# Nanobody design against a Brevundimonas DUF2794 domain-containing protein

Target sequence: MSMNPHETGPQIGPVFFDRRELDPILKVYGRMVAQGEWRDYAMAGHKDFAEFAVFRRTGDAPAYRIEKRPALQTRQGQWAVIGEGGQVLRRGRDLPQVLRVFDARRFQVVE

Starting nanobody, numbered sequentially along the chain: EVQLVESGGGLVQAGGSLRLSCVASGIGANVDAMAWYRQPPGNERDWVATIELKSKQYADSVKGRFTVSRDNAKNTLYLQMNSLEPEDTATYYCWDIFDNIWGQGTLVTVSS

Predicted structure:
């Protein structure tokens, strides 16, 4: 059993995304929507992490989750992209670099 | 340069309702990412509710009784508080998540 011996810093409550963090996430989201890959999103904050979930169709399970875990920033990194099966597709300290996992889907077949 | 001003607090009997407002003003002001916190007398500030883009979240202690909302045209954040209990007595603050700015607070007192 793990205990958190202290409340988080001067801000008590769930983990939040700030503007500098949300801007690149929303840029990827907008591109993926324009490509027809994603149709909706949901956000949630928790004690130890925040998540931005994206959906191929409203009401389905999330296709991906972009996760912020601040406690991991000094280790493997606070940012991760989680796949549909719960697997970590990429983790790192630099959010733009972690989000590049979605760059592989920029190829389009136009005939 | 963004400023937040809360209003709507006051004295209310248990079981009653209040609606708090938080008006954002200044160049670039918006209410896209906002939270309500409260500070009961003699206690630390506690999280109450968040509205961030289209997502809303509530502390367990207020879920089902409080509703956060906003009016973008007026740059105003709201907290509708129903079924108030004496334990809801606190100074209520709005917080701009993106700009890290707090309002001055509005006092809510719920009497037995």
């Amino acid at each position: 059993m793990s205990m958190n011996p202290h409340e988080t810093g001067p801000q008590i409550g769930p983990v939040f995304f700030d503007r500098r963090e949300l801007d690149p996430i929303l840029k990827v989201y907008g591109r993926m929507v324009a490509q027809g890959e994603w149709r909706d999103y949901a956000m949630a904050g928790h004690k130890d992490f925040a998540e931005f979930a994206v959906f191929r169709r409203t009401g389905d399970a999330p296709a991906y989750r972009i996760e912020k875990r601040p406690a991991l920033q000094t280790r493997q990194g606070q940012w991760a992209v989680i796949g549909e099966g719960g697997q970590v597709l990429r983790r790192g300290r630099d959010l733009p670099q972690v989000l590049r996992v979605f760059d592989a889907r920029r190829f389009q077949v136009v005939e | 340069e963004v400023q937040l001003v809360e209003s709507g607090g006051g004295l209310v009997q248990a079981g009653g309702s209040l609606r708090l407002s938080c008006v954002a003003s200044g160049i670039g002001a918006n209410v896209d990412a906002m939270a309500w916190y409260r500070q009961p007398p003699g206690n630390e500030r506690d999280w109450v509710a968040t509205i961030e883009l289209k997502s809303k979240q509530y502390a367990d202690s207020v879920k089902g009784r409080f509703t956060v909302s906003r009016d973008n045209a007026k740059n105003t954040l709201y907290l509708q508080m129903n079924s108030l209990e004496p334990e809801d007595t606190a100074t209520y603050y709005c917080w701009d998540i993106f700009d890290n700015i707090w309002g001055q607070g509005t006092l809510v007192t719920v009497s037995s």

All structures and binding effects here come from modeling and have not been tested experimentally.

## 1. E52K

Glu52, in the nanobody's CDR2, packs against the target's Leu22 and Met43. The E52K variant is predicted to lose much of its affinity. No reliable pose emerges, so the cause is uncertain, but a long, positively charged side chain may fit poorly here.

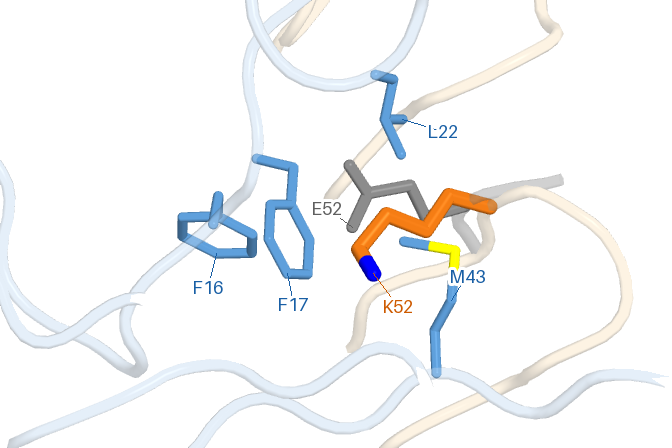
E52K laid onto the earlier design's pose, with the old side chain gray, the new one orange and target Phe16, Phe17, Leu22 and Met43 blue. These views use one predicted model apiece and draw its polar contacts as dashes; the text goes by what most predictions agree on, which may be fewer bonds.

## 2. E52I

Isoleucine replaces the same glutamate beside target Leu22 and Met43. Against the working design, still the starting sequence, predicted binding is weaker. Ile52 keeps Met43 and trades Leu22 for Phe16. Despite these nonpolar neighbors, the position may need a polar tip or an unbranched stem.

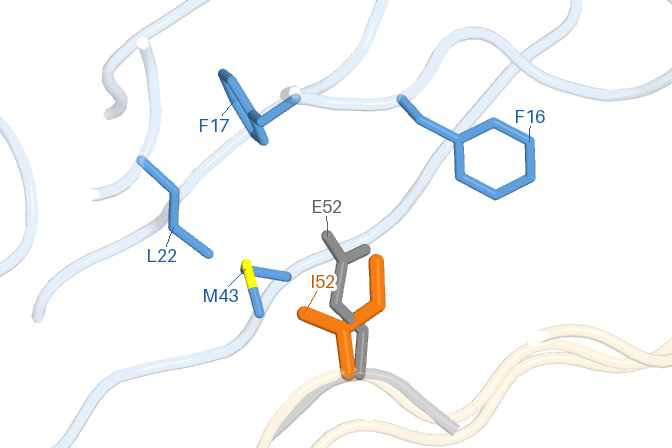
E52I with target Phe16, Phe17, Leu22 and Met43.

## 3. L53P

Leu53 of CDR2 rests on the target's Leu26, Tyr41 and Met43. In silico, L53P looks like a large downgrade. The model cannot place the nanobody with confidence. Proline probably covers too little of this hydrophobic patch and may distort the loop.

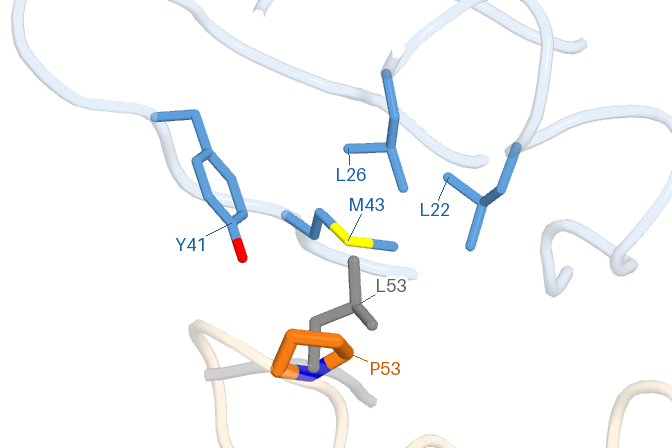
L53P laid onto the earlier design's pose, with target Leu22, Leu26, Tyr41 and Met43.

## 4. T50L

Thr50 of CDR2 touches the target's Phe16, a loop residue also contacted by the nanobody's Trp95 and Ile97. The T50L variant is expected to bind far more weakly. Its pose is unreliable, though a plausible explanation is that leucine overcrowds the space around the ring.

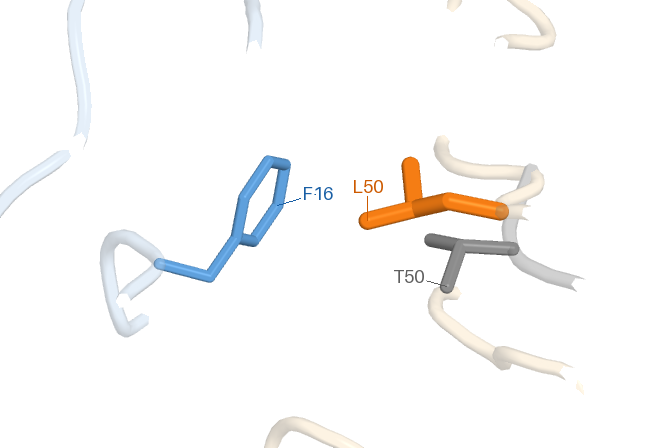
T50L with target Phe16.

## 5. E52Q

Glutamine replaces Glu52, which lies against target Leu22 and Met43. Compared with the working design, modeled binding is stronger, and E52Q is carried forward. Gln52 keeps Met43 and hydrogen-bonds to the target backbone at Phe17. A neutral amide preserves glutamate's shape, can donate a hydrogen bond and probably costs less to bury.

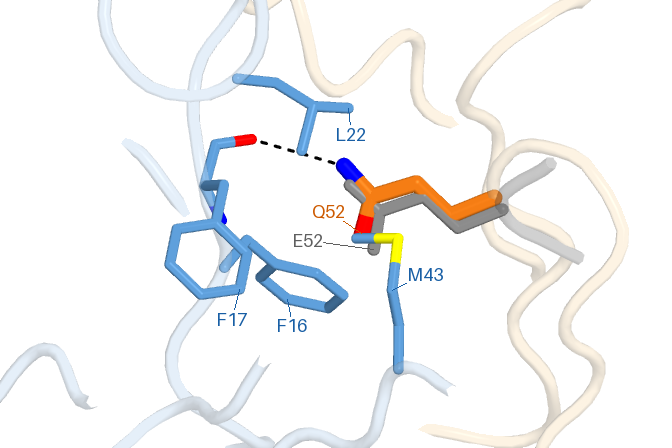
E52Q with target Phe16, Phe17, Leu22 and Met43.

## 6. F98L

Phe98, in CDR3, packs against the target's Asp18, Arg19 and Leu22, where a loop meets a helix. Checked computationally, F98L looks like an upgrade and joins the working design. Leu98 retains these neighbors and adds a backbone-to-backbone hydrogen bond with Arg19. The smaller side chain likely lets the main chains approach more closely.

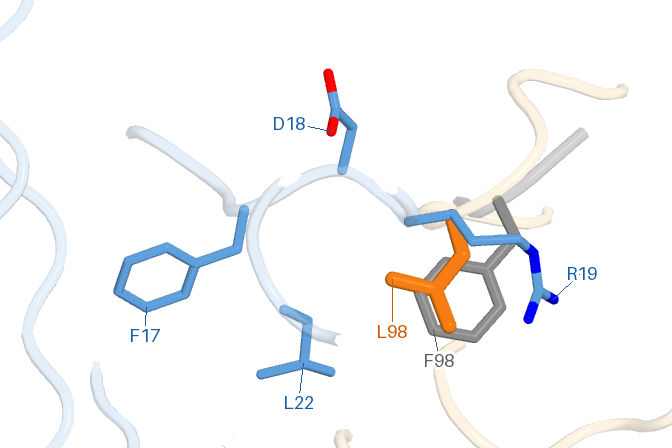
F98L with target Phe17, Asp18, Arg19 and Leu22.

## 7. L53F

Phenylalanine replaces Leu53, which began against target Leu26, Tyr41 and Met43. The L53F variant is predicted to gain affinity, so the working design becomes E52Q+L53F+F98L. Phe53 reaches Leu22 in place of Leu26, and framework Trp102 picks up the target's Met3. The broader ring may better fill the hydrophobic space between the target's helix and strand.

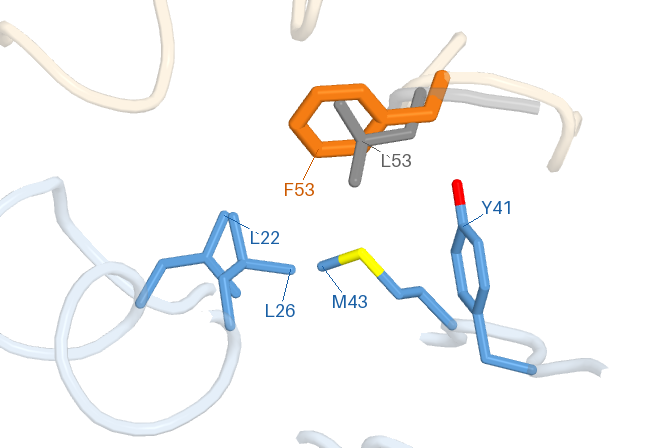
L53F with target Leu22, Leu26, Tyr41 and Met43.

## 8. S55N+L98F

Ser55 of CDR2 touches the target's Met43 and hydrogen-bonds to its backbone, while Leu98 contacts Asp18, Arg19 and Leu22. Relative to the working design, the pair is computed to bind much more weakly. Asn55 preserves serine's contacts, but Phe98 lacks the backbone bond to Arg19. Elsewhere, the nanobody's Trp102 leaves Met3 and its Tyr37 bonds to the Ile12 backbone. Position 98 is the likelier cause, although this variant cannot separate the replacements.

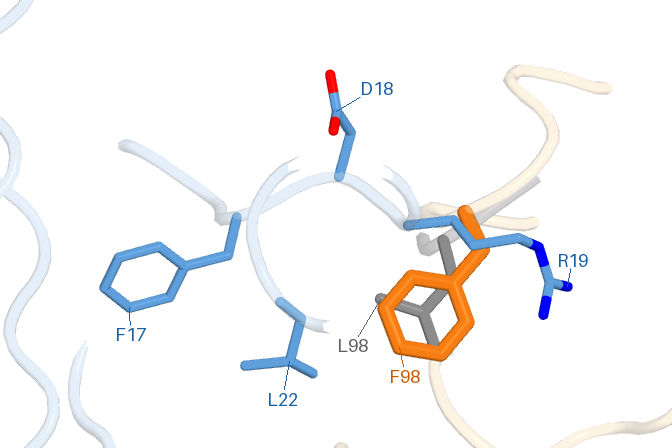
L98F with target Phe17, Asp18, Arg19 and Leu22.

## 9. L98F

Here only Leu98 changes, at its site against target Asp18, Arg19 and Leu22. In the model, L98F is a large downgrade. The Arg19 backbone bond and Trp102's contact with Met3 disappear again. New contacts from the nanobody's Tyr37 to Pro10 and Ile12, and from its Trp95 to Gly9, apparently do not compensate. Since this reversion is so costly alone, the previous variant says little about Asn55.

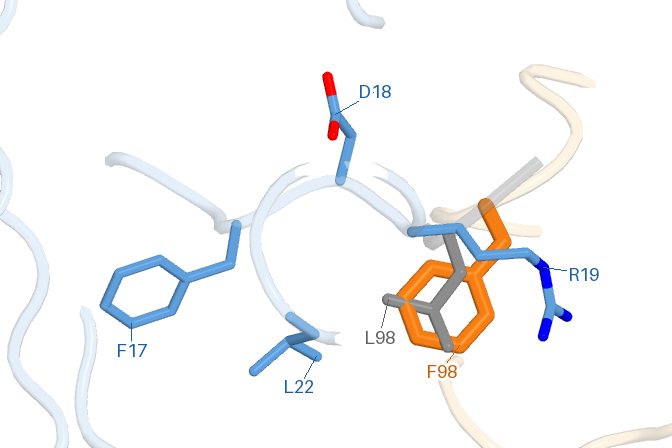
L98F with target Phe17, Asp18, Arg19 and Leu22.

## 10. K54N+L98F

Lys54 of CDR2 forms a salt bridge with the target's Asp40 and leans on Tyr41, while Leu98 holds the Arg19 backbone. The K54N+L98F variant is predicted to lose a great deal of affinity. Short, neutral Asn54 gives up the salt bridge and only grazes Tyr41. The pose moves, and the Arg19 backbone bond is missing. Losing the charge pair plausibly hurts, but L98F alone could explain the result.

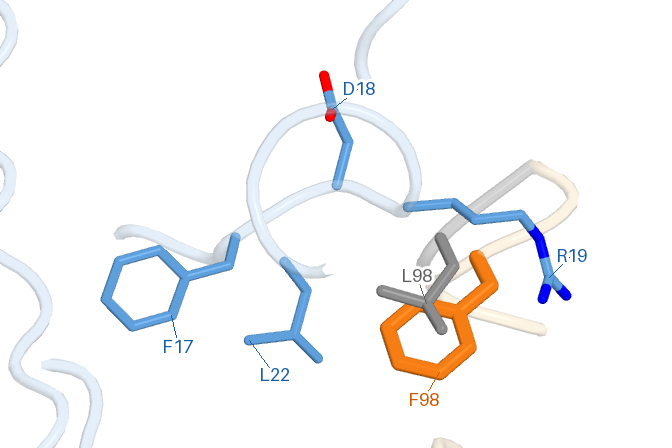
L98F with target Phe17, Asp18, Arg19 and Leu22.

## 11. N100D

Asn100 of CDR3 just brushes the target's Asn4, Pro5 and His6. Predicted binding for N100D is about equal to that of the working design, which stays unchanged. Asp100 makes only faint contact with Asn4, so the position is probably too peripheral for the added charge to matter.

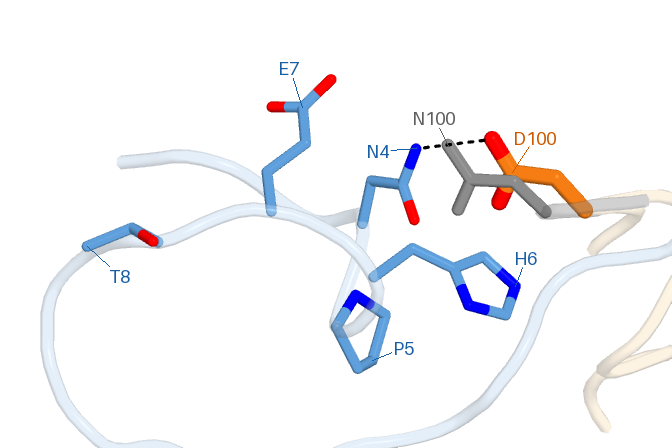
N100D with target Asn4, Pro5, His6, Glu7 and Thr8.

## 12. L98W

Tryptophan replaces Leu98 beside target Asp18, Arg19 and Leu22. In silico, this is a large downgrade. Trp98 touches the same residues, but the pose shifts, the Arg19 backbone bond is lost and Trp102 leaves Met3. As with phenylalanine, a bulky ring seems to hold the main chains apart.

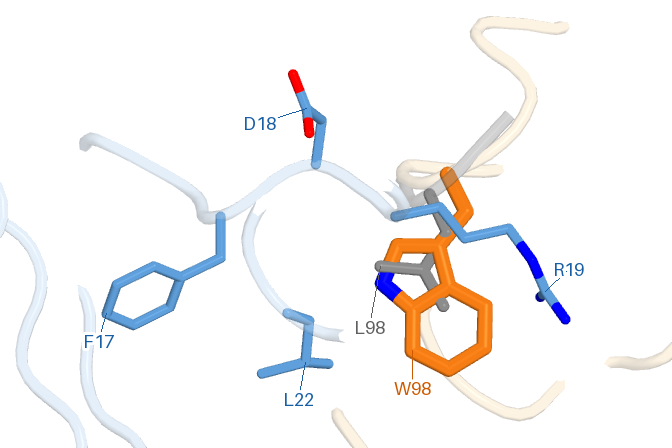
L98W with target Phe17, Asp18, Arg19 and Leu22.

## 13. S55L

Ser55 hydrogen-bonds to the backbone of Met43, in the target's strand. The S55L variant is expected to lose affinity. Leu55 still touches Met43, but the bond is gone, and a new one from the nanobody's Tyr37 to Ile12 does not offset it. The strand backbone probably needs a polar partner here.

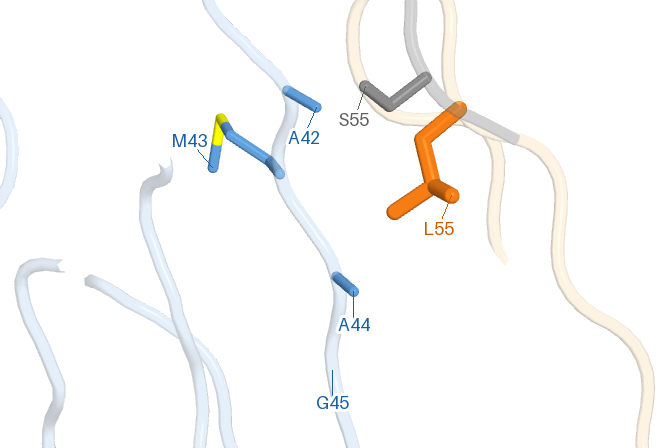
S55L with target Ala42, Met43, Ala44 and Gly45.

## 14. D99F

Asp99 of CDR3 packs against the target's Arg19 and forms a salt bridge with it. Next to the working design, D99F is modeled as much weaker. Phe99 still contacts the arginine but cannot pair with its charge, and Trp102 loses Met3. The salt bridge is likely the main loss.

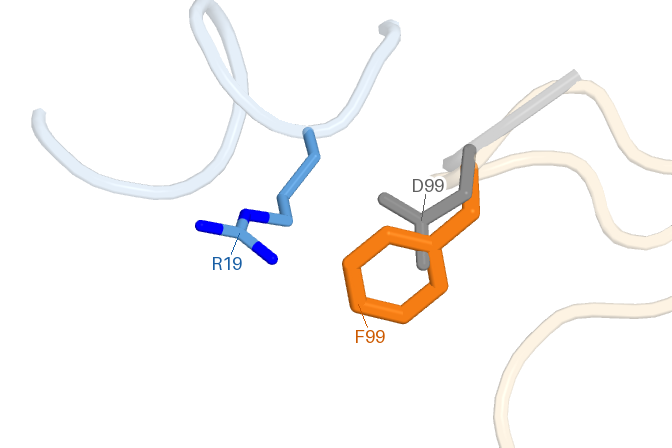
D99F with target Arg19.

## 15. Q52I

In the working design, Gln52 rests on target Met43, without its earlier bond to Phe17. Computationally, Q52I looks like a large downgrade. Ile52 touches Phe16 and Met43, while Trp102 loses Met3. These contacts do not explain so large a drop, but isoleucine has now fared worse than both polar, similarly shaped residues, glutamate and glutamine.

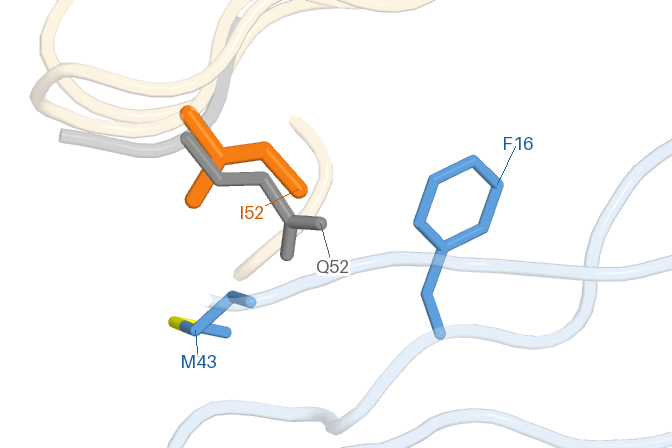
Q52I with target Phe16 and Met43.

## 16. T50A+S55D

Thr50 contacts the target's Phe16, and Ser55 bonds to the Met43 backbone. The T50A+S55D variant is predicted to gain affinity, and both replacements enter the working design. Ala50 still touches Phe16. Asp55 keeps the backbone bond and packs against Ala42, while neighboring Lys54 regains a hydrogen bond to the Tyr41 backbone. Alanine may ease crowding and aspartate may anchor CDR2 to the strand, but neither is tested alone.

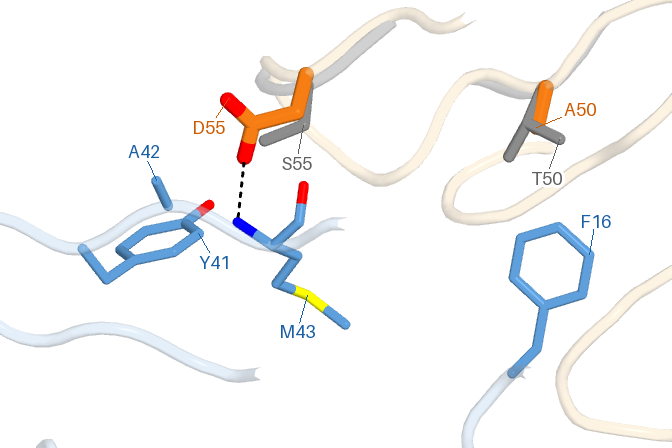
T50A+S55D with target Phe16, Tyr41, Ala42 and Met43.

## 17. F53Y+I97V

Phe53 now packs against target Leu22 and Met43, and Ile97 of CDR3 against Phe16. Versus the working design, the pair is computed to be weaker and is not kept. Both new residues have the same partners as before, so the contacts offer no explanation. Tyrosine's hydroxyl may be awkward in a nonpolar site, or valine may cover Phe16 less fully.

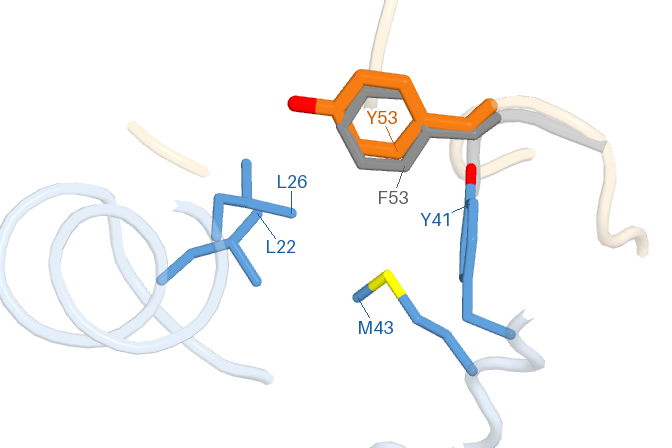
F53Y with target Leu22, Leu26, Tyr41 and Met43.

## The best design

The best design is T50A+E52Q+L53F+S55D+F98L. It has a confidently modeled interface and is predicted to bind far better than the starting nanobody.

Final sequence: EVQLVESGGGLVQAGGSLRLSCVASGIGANVDAMAWYRQPPGNERDWVAAIQFKDKQYADSVKGRFTVSRDNAKNTLYLQMNSLEPEDTATYYCWDILDNIWGQGTLVTVSS

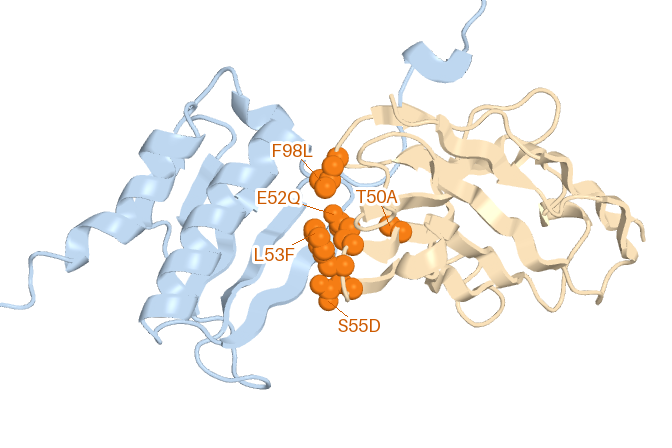
The final complex, with the target pale blue, the nanobody pale orange and the side chains that differ from the start as orange spheres.

## What the predictions favor

The target's Phe16, Leu22 and Met43 form a hydrophobic center. Here the predictions favor a small residue at nanobody position 50, neutral, polar glutamine at 52 and phenylalanine at 53. Trp95 and Ile97 complete the packing around Phe16.

Along the target strand from Asp40 to Gly45, the models favor polar partners: Lys54 for the Asp40 salt bridge, a short hydrogen-bonding residue such as aspartate at 55 for the Met43 backbone, and Gln57 for the Gly45 backbone. At the target's Arg19, they favor leucine at 98, which allows a backbone bond, and a negative charge at 99. Position 100 tolerates asparagine or aspartate.

The predictions argue against leucine at 50 or 55, lysine or isoleucine at 52, proline at 53, large aromatic rings at 98 and phenylalanine at 99. Added hydrophobic bulk helps only at position 53 among those tried.